User: The starting design is a 70-residue minibinder, and its target is a four helix bundle protein from Bacteroides.

Target: MAAHSFEDLVVWQKAHQYVITVYIMTKQYPKEEMFGLVNQLRRAAASITANIAEGFVRTGNREKLRFYNISQGSLEETKNFLILSKDLGYISSSVKDDLYAQASVIGKMLNAYCRELSKTI

Starting design: MSDEQDLIDFAIQLMDLPAPENIADMSDDELRDYAIEFFKENEFADLLEENPDEILSRYFEIADEKRKAR

In silico complex, binder last:
């Protein structure tokens, strides 16, 4: 059945869980990072799902693609911060690899949507 | 929810985005060929090969819905 809300989209559901995990994980970061890395990482993560939801309601495929492209960029931004978080010692290699793999699956889904939308423009 | 089922559900949702205009006129063989190319282009060929009945039945349902709406 066709999705009636962005909440029905598998890509949104997977991204939403990823964002929740990022918020929970960053609670353990040093306090000096709360207005630095934590703030930047959480902002990038929340942008992933926000732009999926906004793209969903747009009626034109060009507008949908624009928002899904923004979501792709925000997702890549979170992957950059995960690497940084691991290299700074804030998270283990195991935690970084798990989240990076989740991000990669979400990215594959977003890429597929963008690819198919591009065919109609 | 299993990761495989999530990927199947996602692939079904992806099929809804740009349905072919002539999907209502396609034969079962044409729908199957279209699905094979669609999944190959989106790097999901293995998913279709492992789950052909579930995925193809969704395509047949979409085509039938379009035929009935004409």
């Amino acid at each position: 059945m066709a999705a009636h809300s962005f909440e029905d989209l598998v890509v949104w559901q997977k991204a939403h869980q990823y964002v929740i995990t990022v918020y929970i994980m960053t609670k353990q970061y040093p306090k000096e990072e709360m207005f630095g890395l934590v703030n930047q990482l959480r902002r990038a993560a929340a942008s992933i799902t926000a732009n999926i939801a906004e793209g969903f309601v747009r009626t034109g495929n060009r507008e949908k693609l624009r928002f899904y492209n923004i979501s792709q960029g925000s997702l890549e931004e979170t992957k950059n911060f995960l690497i940084l978080s691991k290299d700074l010692g804030y998270i283990s290699s195991s935690v970084k690899d798990d989240l990076y793999a989740q991000a990669s699956v979400i990215g594959k889904m977003l890429n597929a949507y963008c690819r198919e939308l591009s065919k109609t423009i | 929810m299993s990761d495989e089922q999530d990927l199947i559900d996602f692939a079904i949702q992806l099929m809804d985005l740009p349905a072919p205009e002539n999907i209502a006129d396609m034969s079962d063989d044409e729908l199957r060929d279209y699905a094979i190319e669609f999944f190959k282009e989106n790097e999901f060929a293995d998913l279709l090969e492992e789950n052909p009945d579930e995925i193809l039945s969704r395509y047949f349902e979409i085509a039938d819905e379009k035929r009935k709406a004409r």

How does the binder sit?

Advisor: The structures and outcomes here are all computed, not measured in an experiment. The binder's first helix lays Phe10 and Leu14 on a largely nonpolar target patch of Val10, Met109, Ala112 and Tyr113. Its Gln13 hydrogen-bonds to target backbone, while Asp3 and Asp6 pair with target Lys14. The second helix meets target Arg115, Glu116 and Lys119. Each mutant is compared with the parent, meaning the best design so far, and swaps always refer to binder residues.

User: Phe38, in helix 2, rests against target Glu116. Is the F38Y mutant a better binder than the parent?

Advisor: No, it is predicted to be poorer, with no reliable placement on the target. The added hydroxyl may be hard to accommodate beside the glutamate.

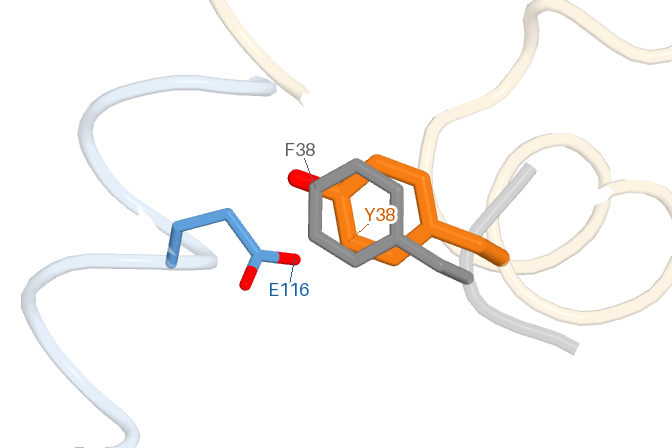
F38Y beside target Glu116, with the old side chain gray, the new one orange and target residues blue. Only one of the repeated predictions is pictured each time, with dashes for its possible hydrogen bonds; the discussion ignores those that don't recur across predictions.

User: Report the expected outcome of D6Y+F38V+R58M. Asp6 pairs with target Lys14, Phe38 meets target Glu116, and Arg58 in helix 4 grazes target Met1.

Advisor: Binding is likely impaired, and no convincing complex emerges. Losing the salt bridge could contribute, but the three swaps cannot be separated.

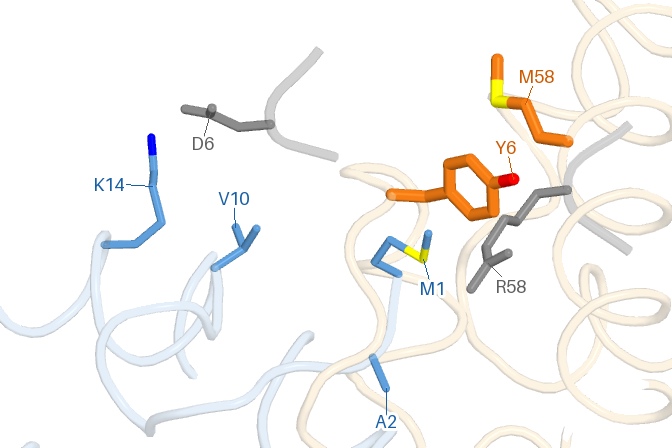
D6Y and R58M overlaid on the parent's pose, with target Met1, Ala2, Val10 and Lys14.

User: Phe10 nestles among target Val10, Met109, Ala112 and Tyr113. How does F10Y affect recognition?

Advisor: Predicted recognition suffers, and the binder's position becomes uncertain. Burying a hydroxyl without a hydrogen-bond partner is costly, which may be the trouble in this patch.

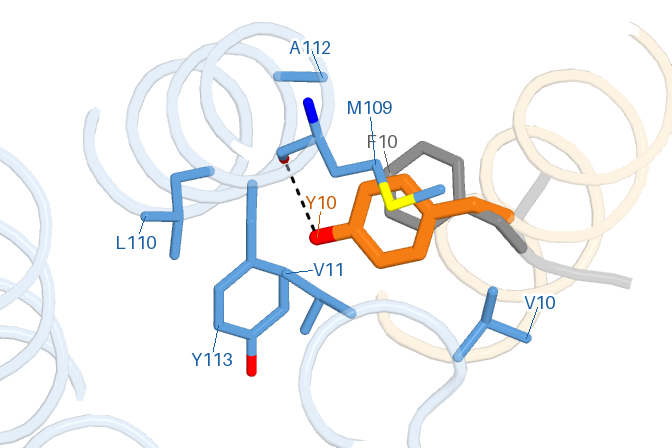
F10Y among target Val10, Val11, Met109, Ala112 and Tyr113.

User: Asp6, in helix 1, forms a salt bridge with target Lys14. Does D6L sacrifice binding strength?

Advisor: Yes, predicted strength drops, and the mutant has no dependable binding mode. Leucine cannot pair with lysine's charge, which suggests that the salt bridge matters.

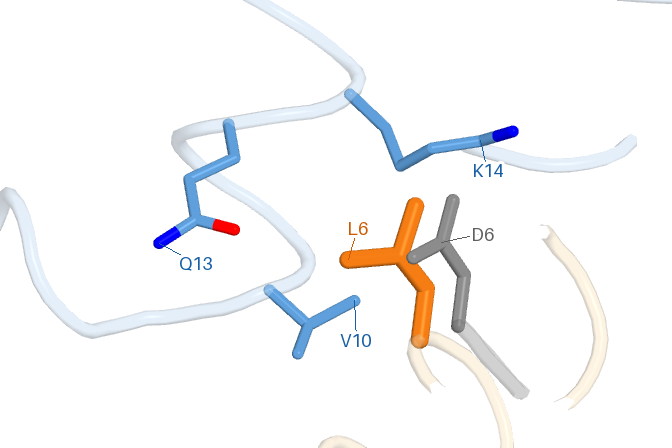
D6L near target Val10, Gln13 and Lys14.

User: Leu7 skims target Met109, Leu17 skims target Tyr113 and Leu117, and the loop residue Glu43 has a backbone hydrogen bond to target Lys108. Is L7S+L17V+E43N an improvement?

Advisor: No, it is a predicted step backward, with the docking unresolved. Shrinking both leucines may remove useful nonpolar surface from helix 1, though no single swap can be blamed.

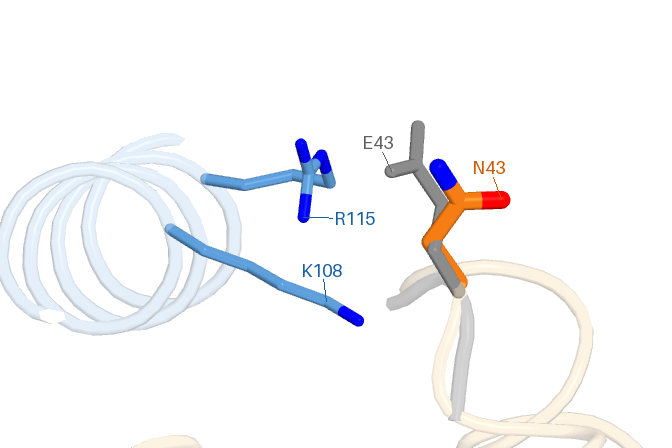
E43N overlaid on the parent's pose, with target Lys108 and Arg115.

User: Does F10R, which replaces the ring lying between target Val10 and Tyr113, make a weaker binder?

Advisor: Yes, it is computed to be weaker, and its placement is unreliable. A charged side chain probably pays heavily for shedding water on this nonpolar surface.

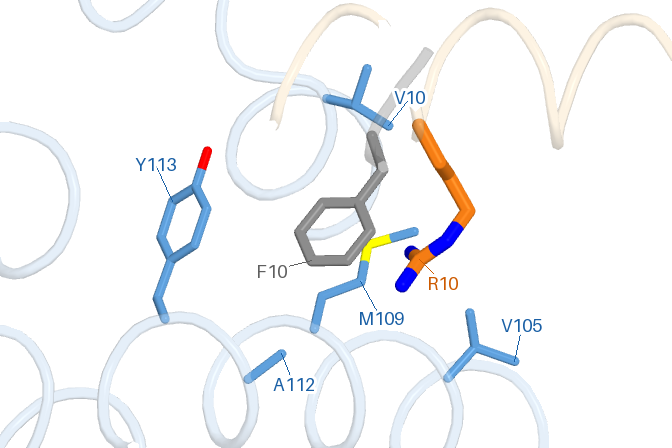
F10R overlaid on the parent's pose, with target Val10, Met109, Ala112 and Tyr113.

User: Leu17, in helix 1, only brushes target Tyr113 and Leu117. Does L17R give a better binder?

Advisor: No, the two are predicted to be on par, so the parent stays. Arg17 finds no lasting partner, and perhaps keeps its charge in water. Elsewhere, binder Leu7 gains target Val105 and Met109, binder Phe10 gains target Val11, and binder Glu43 loses its hydrogen bond.

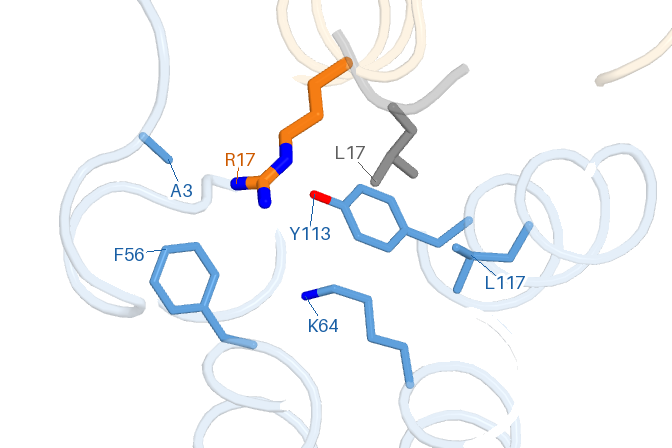
L17R with target Ala3, Tyr113 and Leu117.

User: Gln13 bonds to the backbone of target Asp8 and Val10. Leu14 lies on target Ala112, Tyr113 and Glu116, and Asn42 bonds to target Arg115 and Glu116. What is expected of Q13F+L14Y+N42Y?

Advisor: Binding is likely impaired, with no trustworthy arrangement of the complex. The aromatic rings could crowd the interface while removing hydrogen bonds, but their separate shares are unknown.

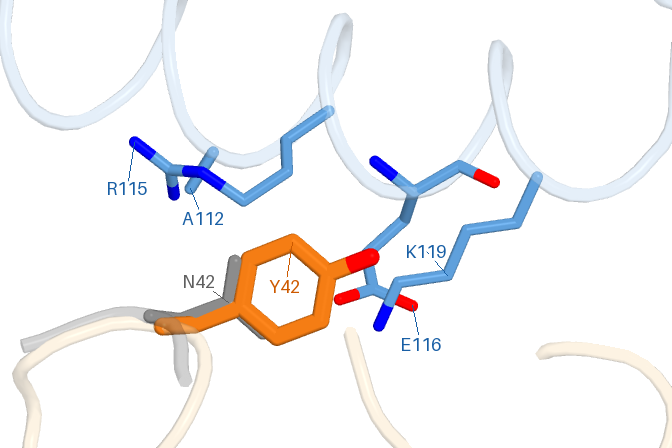
N42Y overlaid on the parent's pose, with target Ala112, Arg115, Glu116 and Lys119.

User: F38I replaces the ring against target Glu116. What happens to recognition?

Advisor: It looks essentially the same in the prediction, and the swap is not kept. Ile38 still leans on target Glu116, so a ring seems unnecessary here. Binder Pro18 picks up target Asn61, while binder Asn42 stops packing against target Glu116.

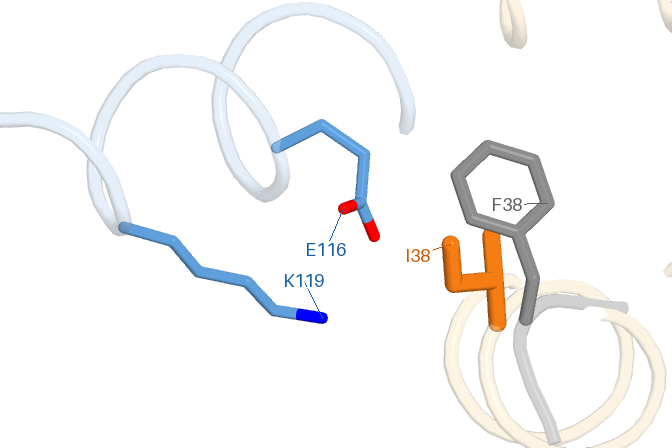
F38I beside target Glu116 and Lys119.

User: In helix 1, Asp16 grazes target Met1 and Ala2, and Pro18 grazes target Glu116 and Thr120. Asp28, in helix 2, has no regular target contact. Does D16E+P18L+D28E sacrifice strength?

Advisor: No, predicted strength improves greatly, and this mutant becomes the parent. Glu16 lies against target Met1 and Ala2 and hydrogen-bonds to their backbone, Leu18 covers target Glu116 and Leu117, and Glu28 remains unengaged. Binder Asp3 gains target Val105, binder Leu7 gains target Val105 and Met109, and binder Glu43 loses its hydrogen bond.

Glutamate reaches farther than aspartate, while leucine offers more nonpolar surface than proline and suits a helix better. Either could help, but the swaps share the credit.

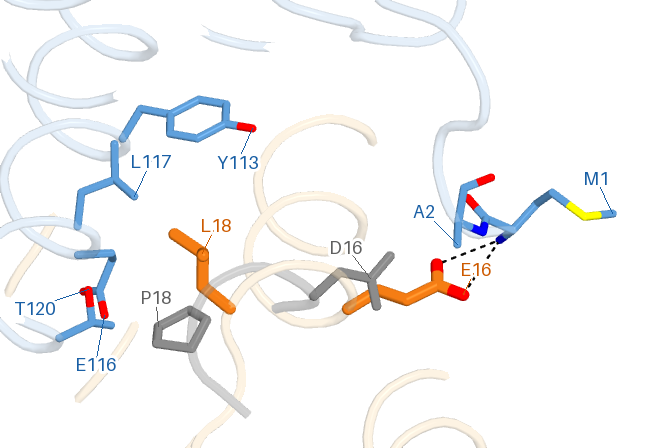
D16E and P18L with target Met1, Ala2, Glu116, Leu117 and Thr120.

User: Met15, in helix 1, makes no consistent contact with the target. Is M15L an improvement on this parent?

Advisor: Yes, a predicted improvement, and it is carried forward. Leu15 has no steady target partner either, so the contacts do not explain the gain.

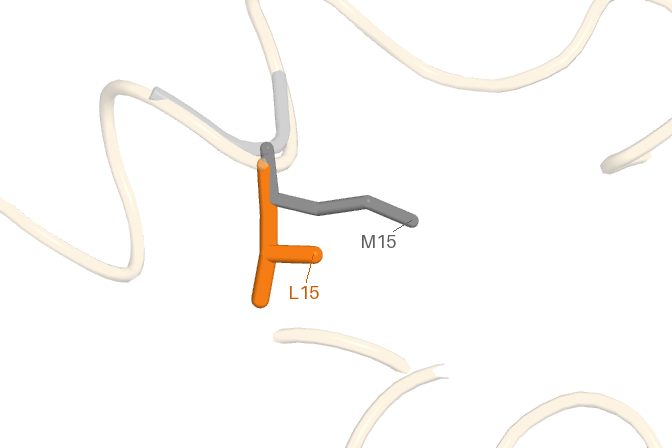
M15L, with no target residue close enough to be drawn.

User: Phe10 now touches target Val11 as well as Val10, Met109, Ala112 and Tyr113. Does F10I weaken binding?

Advisor: Yes, modelled binding is far weaker. Ile10 retains only target Met109 and Tyr113. Binder Asp3 loses its salt bridge and Leu7 leaves target Val105, despite new contacts from binder Asp6 to target Met109 and from binder Gln13 and Leu17 to target Tyr113. Being nonpolar is apparently insufficient without the ring's breadth.

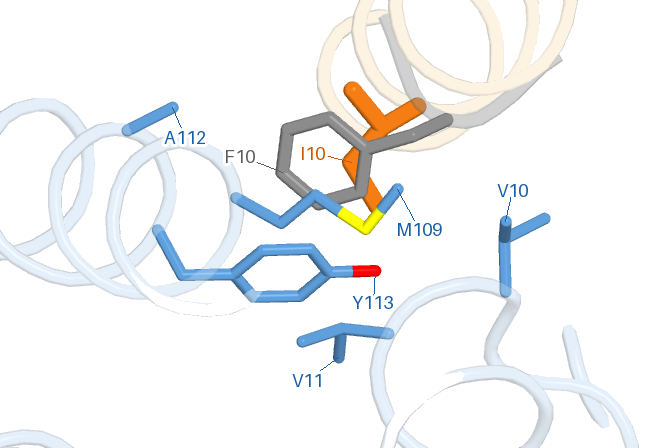
F10I among target Val10, Val11, Met109, Ala112 and Tyr113.

User: Asn42, in helix 2, sits against target Ala112 and Glu116 and hydrogen-bonds to target Arg115 and Glu116. Is the N42Q mutant a better binder?

Advisor: No, it is predicted to be far poorer. Gln42 keeps the hydrogen bonds and the contact with target Ala112, but no longer packs against target Glu116. The longer chain may fit badly, though so small a contact change hardly explains so large a loss.

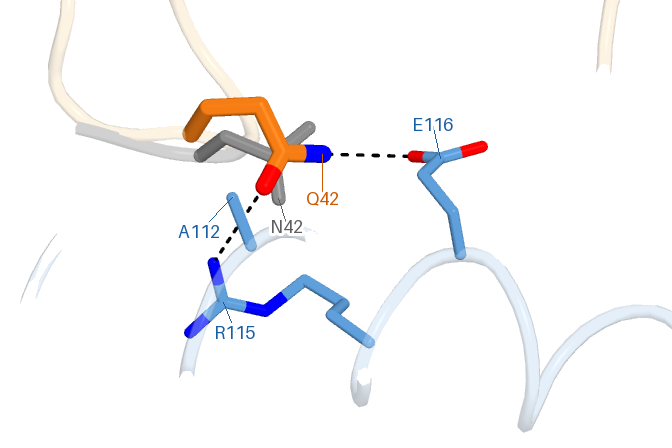
N42Q with target Ala112, Arg115 and Glu116.

User: Report the expected outcome of F10R in the current parent, where Phe10 spans the patch around target Val10 and Met109.

Advisor: Binding is likely impaired, and severely, with no clear docking. The swaps gained since the start apparently cannot offset a charge in place of the central ring.

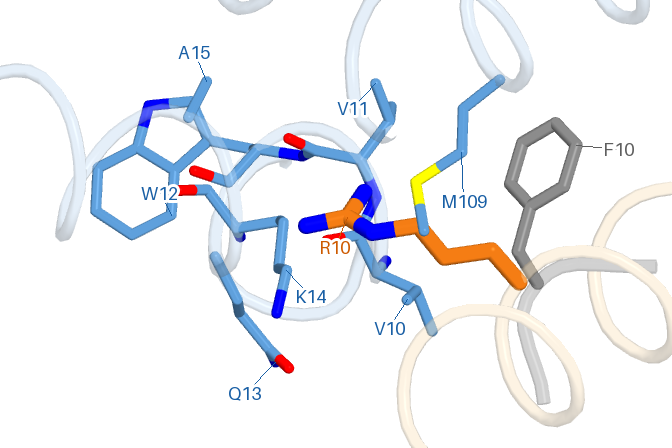
F10R overlaid on the parent's pose, with target Val10, Val11, Lys14 and Met109.

User: Leu14, in helix 1, contacts target Ala112, Tyr113 and Glu116. How does L14Y affect recognition?

Advisor: Computed recognition suffers. Tyr14 keeps target Tyr113 and Glu116 but loses Ala112. Binder Asp3 loses its salt bridge and Leu18 leaves target Glu116, while binder Leu7, Gln13 and Glu41 gain contacts with target Lys108, Val10 and Arg115, respectively. The bulkier ring probably shifts how the helix sits.

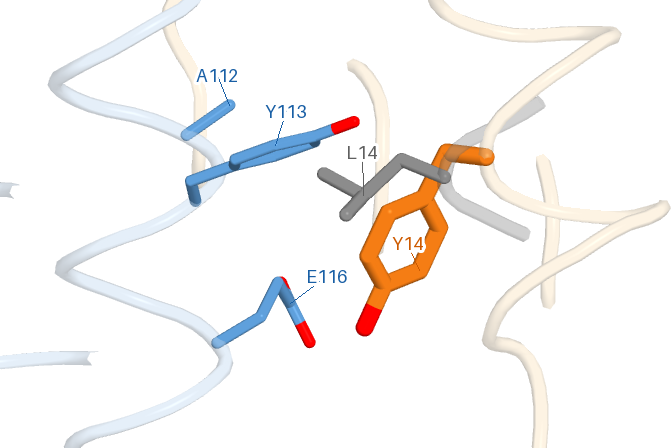
L14Y beside target Ala112, Tyr113 and Glu116.

User: Asp3 pairs with target Lys14 and touches target Val105. Glu16 rests on target Ala2, and Glu41 pairs with target Lys119 near the like-charged target Glu116. Does D3W+E16I+E41Y sacrifice strength?

Advisor: Yes, a great deal of predicted strength is lost. Trp3 touches target Val105, Ile16 target Met1, and Tyr41 target Arg115 and Lys119, while binder Leu7 gains target Lys108. This packing seemingly cannot replace the salt bridges, although no swap is isolated.

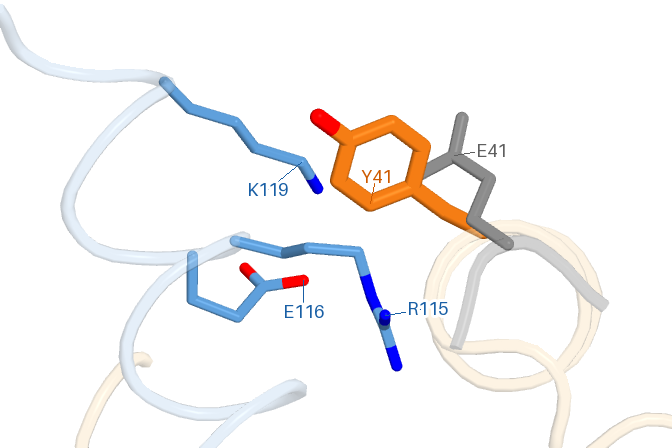
E41Y with target Arg115, Glu116 and Lys119.

User: Leu17 now makes only glancing contact with target Met1, Ala3, Leu9 and Tyr113. Is L17I an improvement?

Advisor: Yes, it is predicted to improve binding, and it becomes the parent. Ile17 settles against target Ala2. Branching nearer the backbone may fit it better to the start of the target chain.

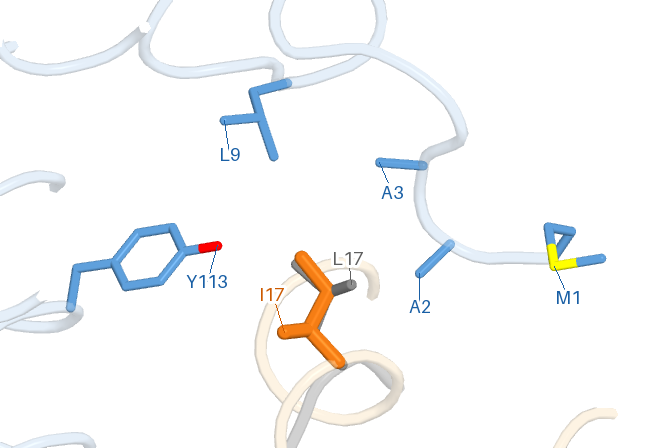
L17I with target Met1, Ala2, Ala3, Leu9 and Tyr113.

User: Phe38 still lies against target Glu116. Does F38E make a weaker binder?

Advisor: Yes, it is expected to be weaker. Glu38 forms a salt bridge with target Lys119 but sits near target Glu116, and binder Leu18 gains target Tyr113. Repulsion between the glutamates and the lost packing probably outweigh those gains.

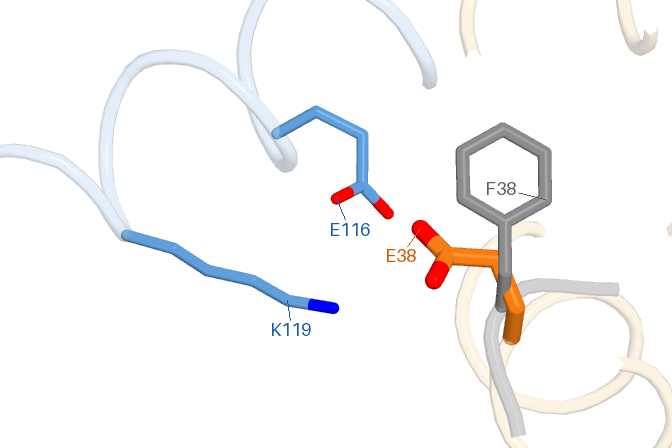
F38E beside target Glu116 and Lys119.

User: Which design comes out best, and what does this target want from a binder?

Advisor: The best carries M15L+D16E+L17I+P18L+D28E. It is predicted to bind far better than the start, with a confidently modelled interface.

Final design: MSDEQDLIDFAIQLLEILAPENIADMSEDELRDYAIEFFKENEFADLLEENPDEILSRYFEIADEKRKAR

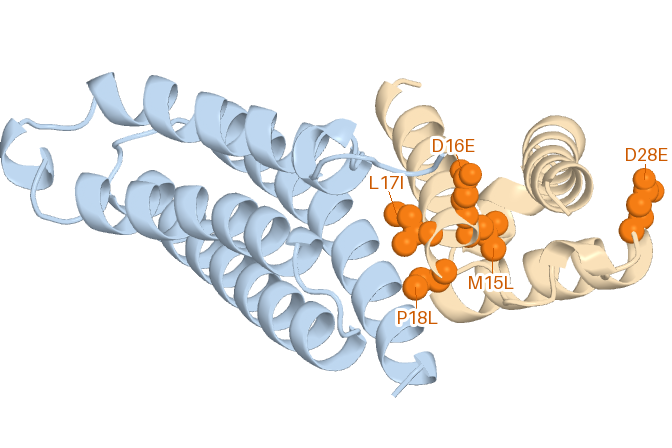
The final complex, with the target pale blue, the binder pale orange and side chains that differ from the start as orange spheres.

The predictions favor a nonpolar center, with binder Phe10 and Leu14 on the patch around target Ala112 and Tyr113, flanked by binder Leu7 and Leu18. Around it they favor hydrogen bonds from binder Gln13 to target backbone and from the short Asn42 to target Arg115 and Glu116. Acidic binder residues 3, 6 and 41 complement target Lys14 and Lys119, with Asp6 the only one tested alone.

At the edge, they favor binder Ile17 against target Ala2, and Glu16 and Leu18 as part of a combined change. Binder Leu15 helps without a steady target contact. Binder position 38 accepts phenylalanine or isoleucine but fares worse with tyrosine or glutamate. The predictions argue against a hydroxyl, a positive charge or a smaller branched chain at binder position 10, tyrosine at 14, a longer amide at 42, and trading the salt bridges for nonpolar bulk.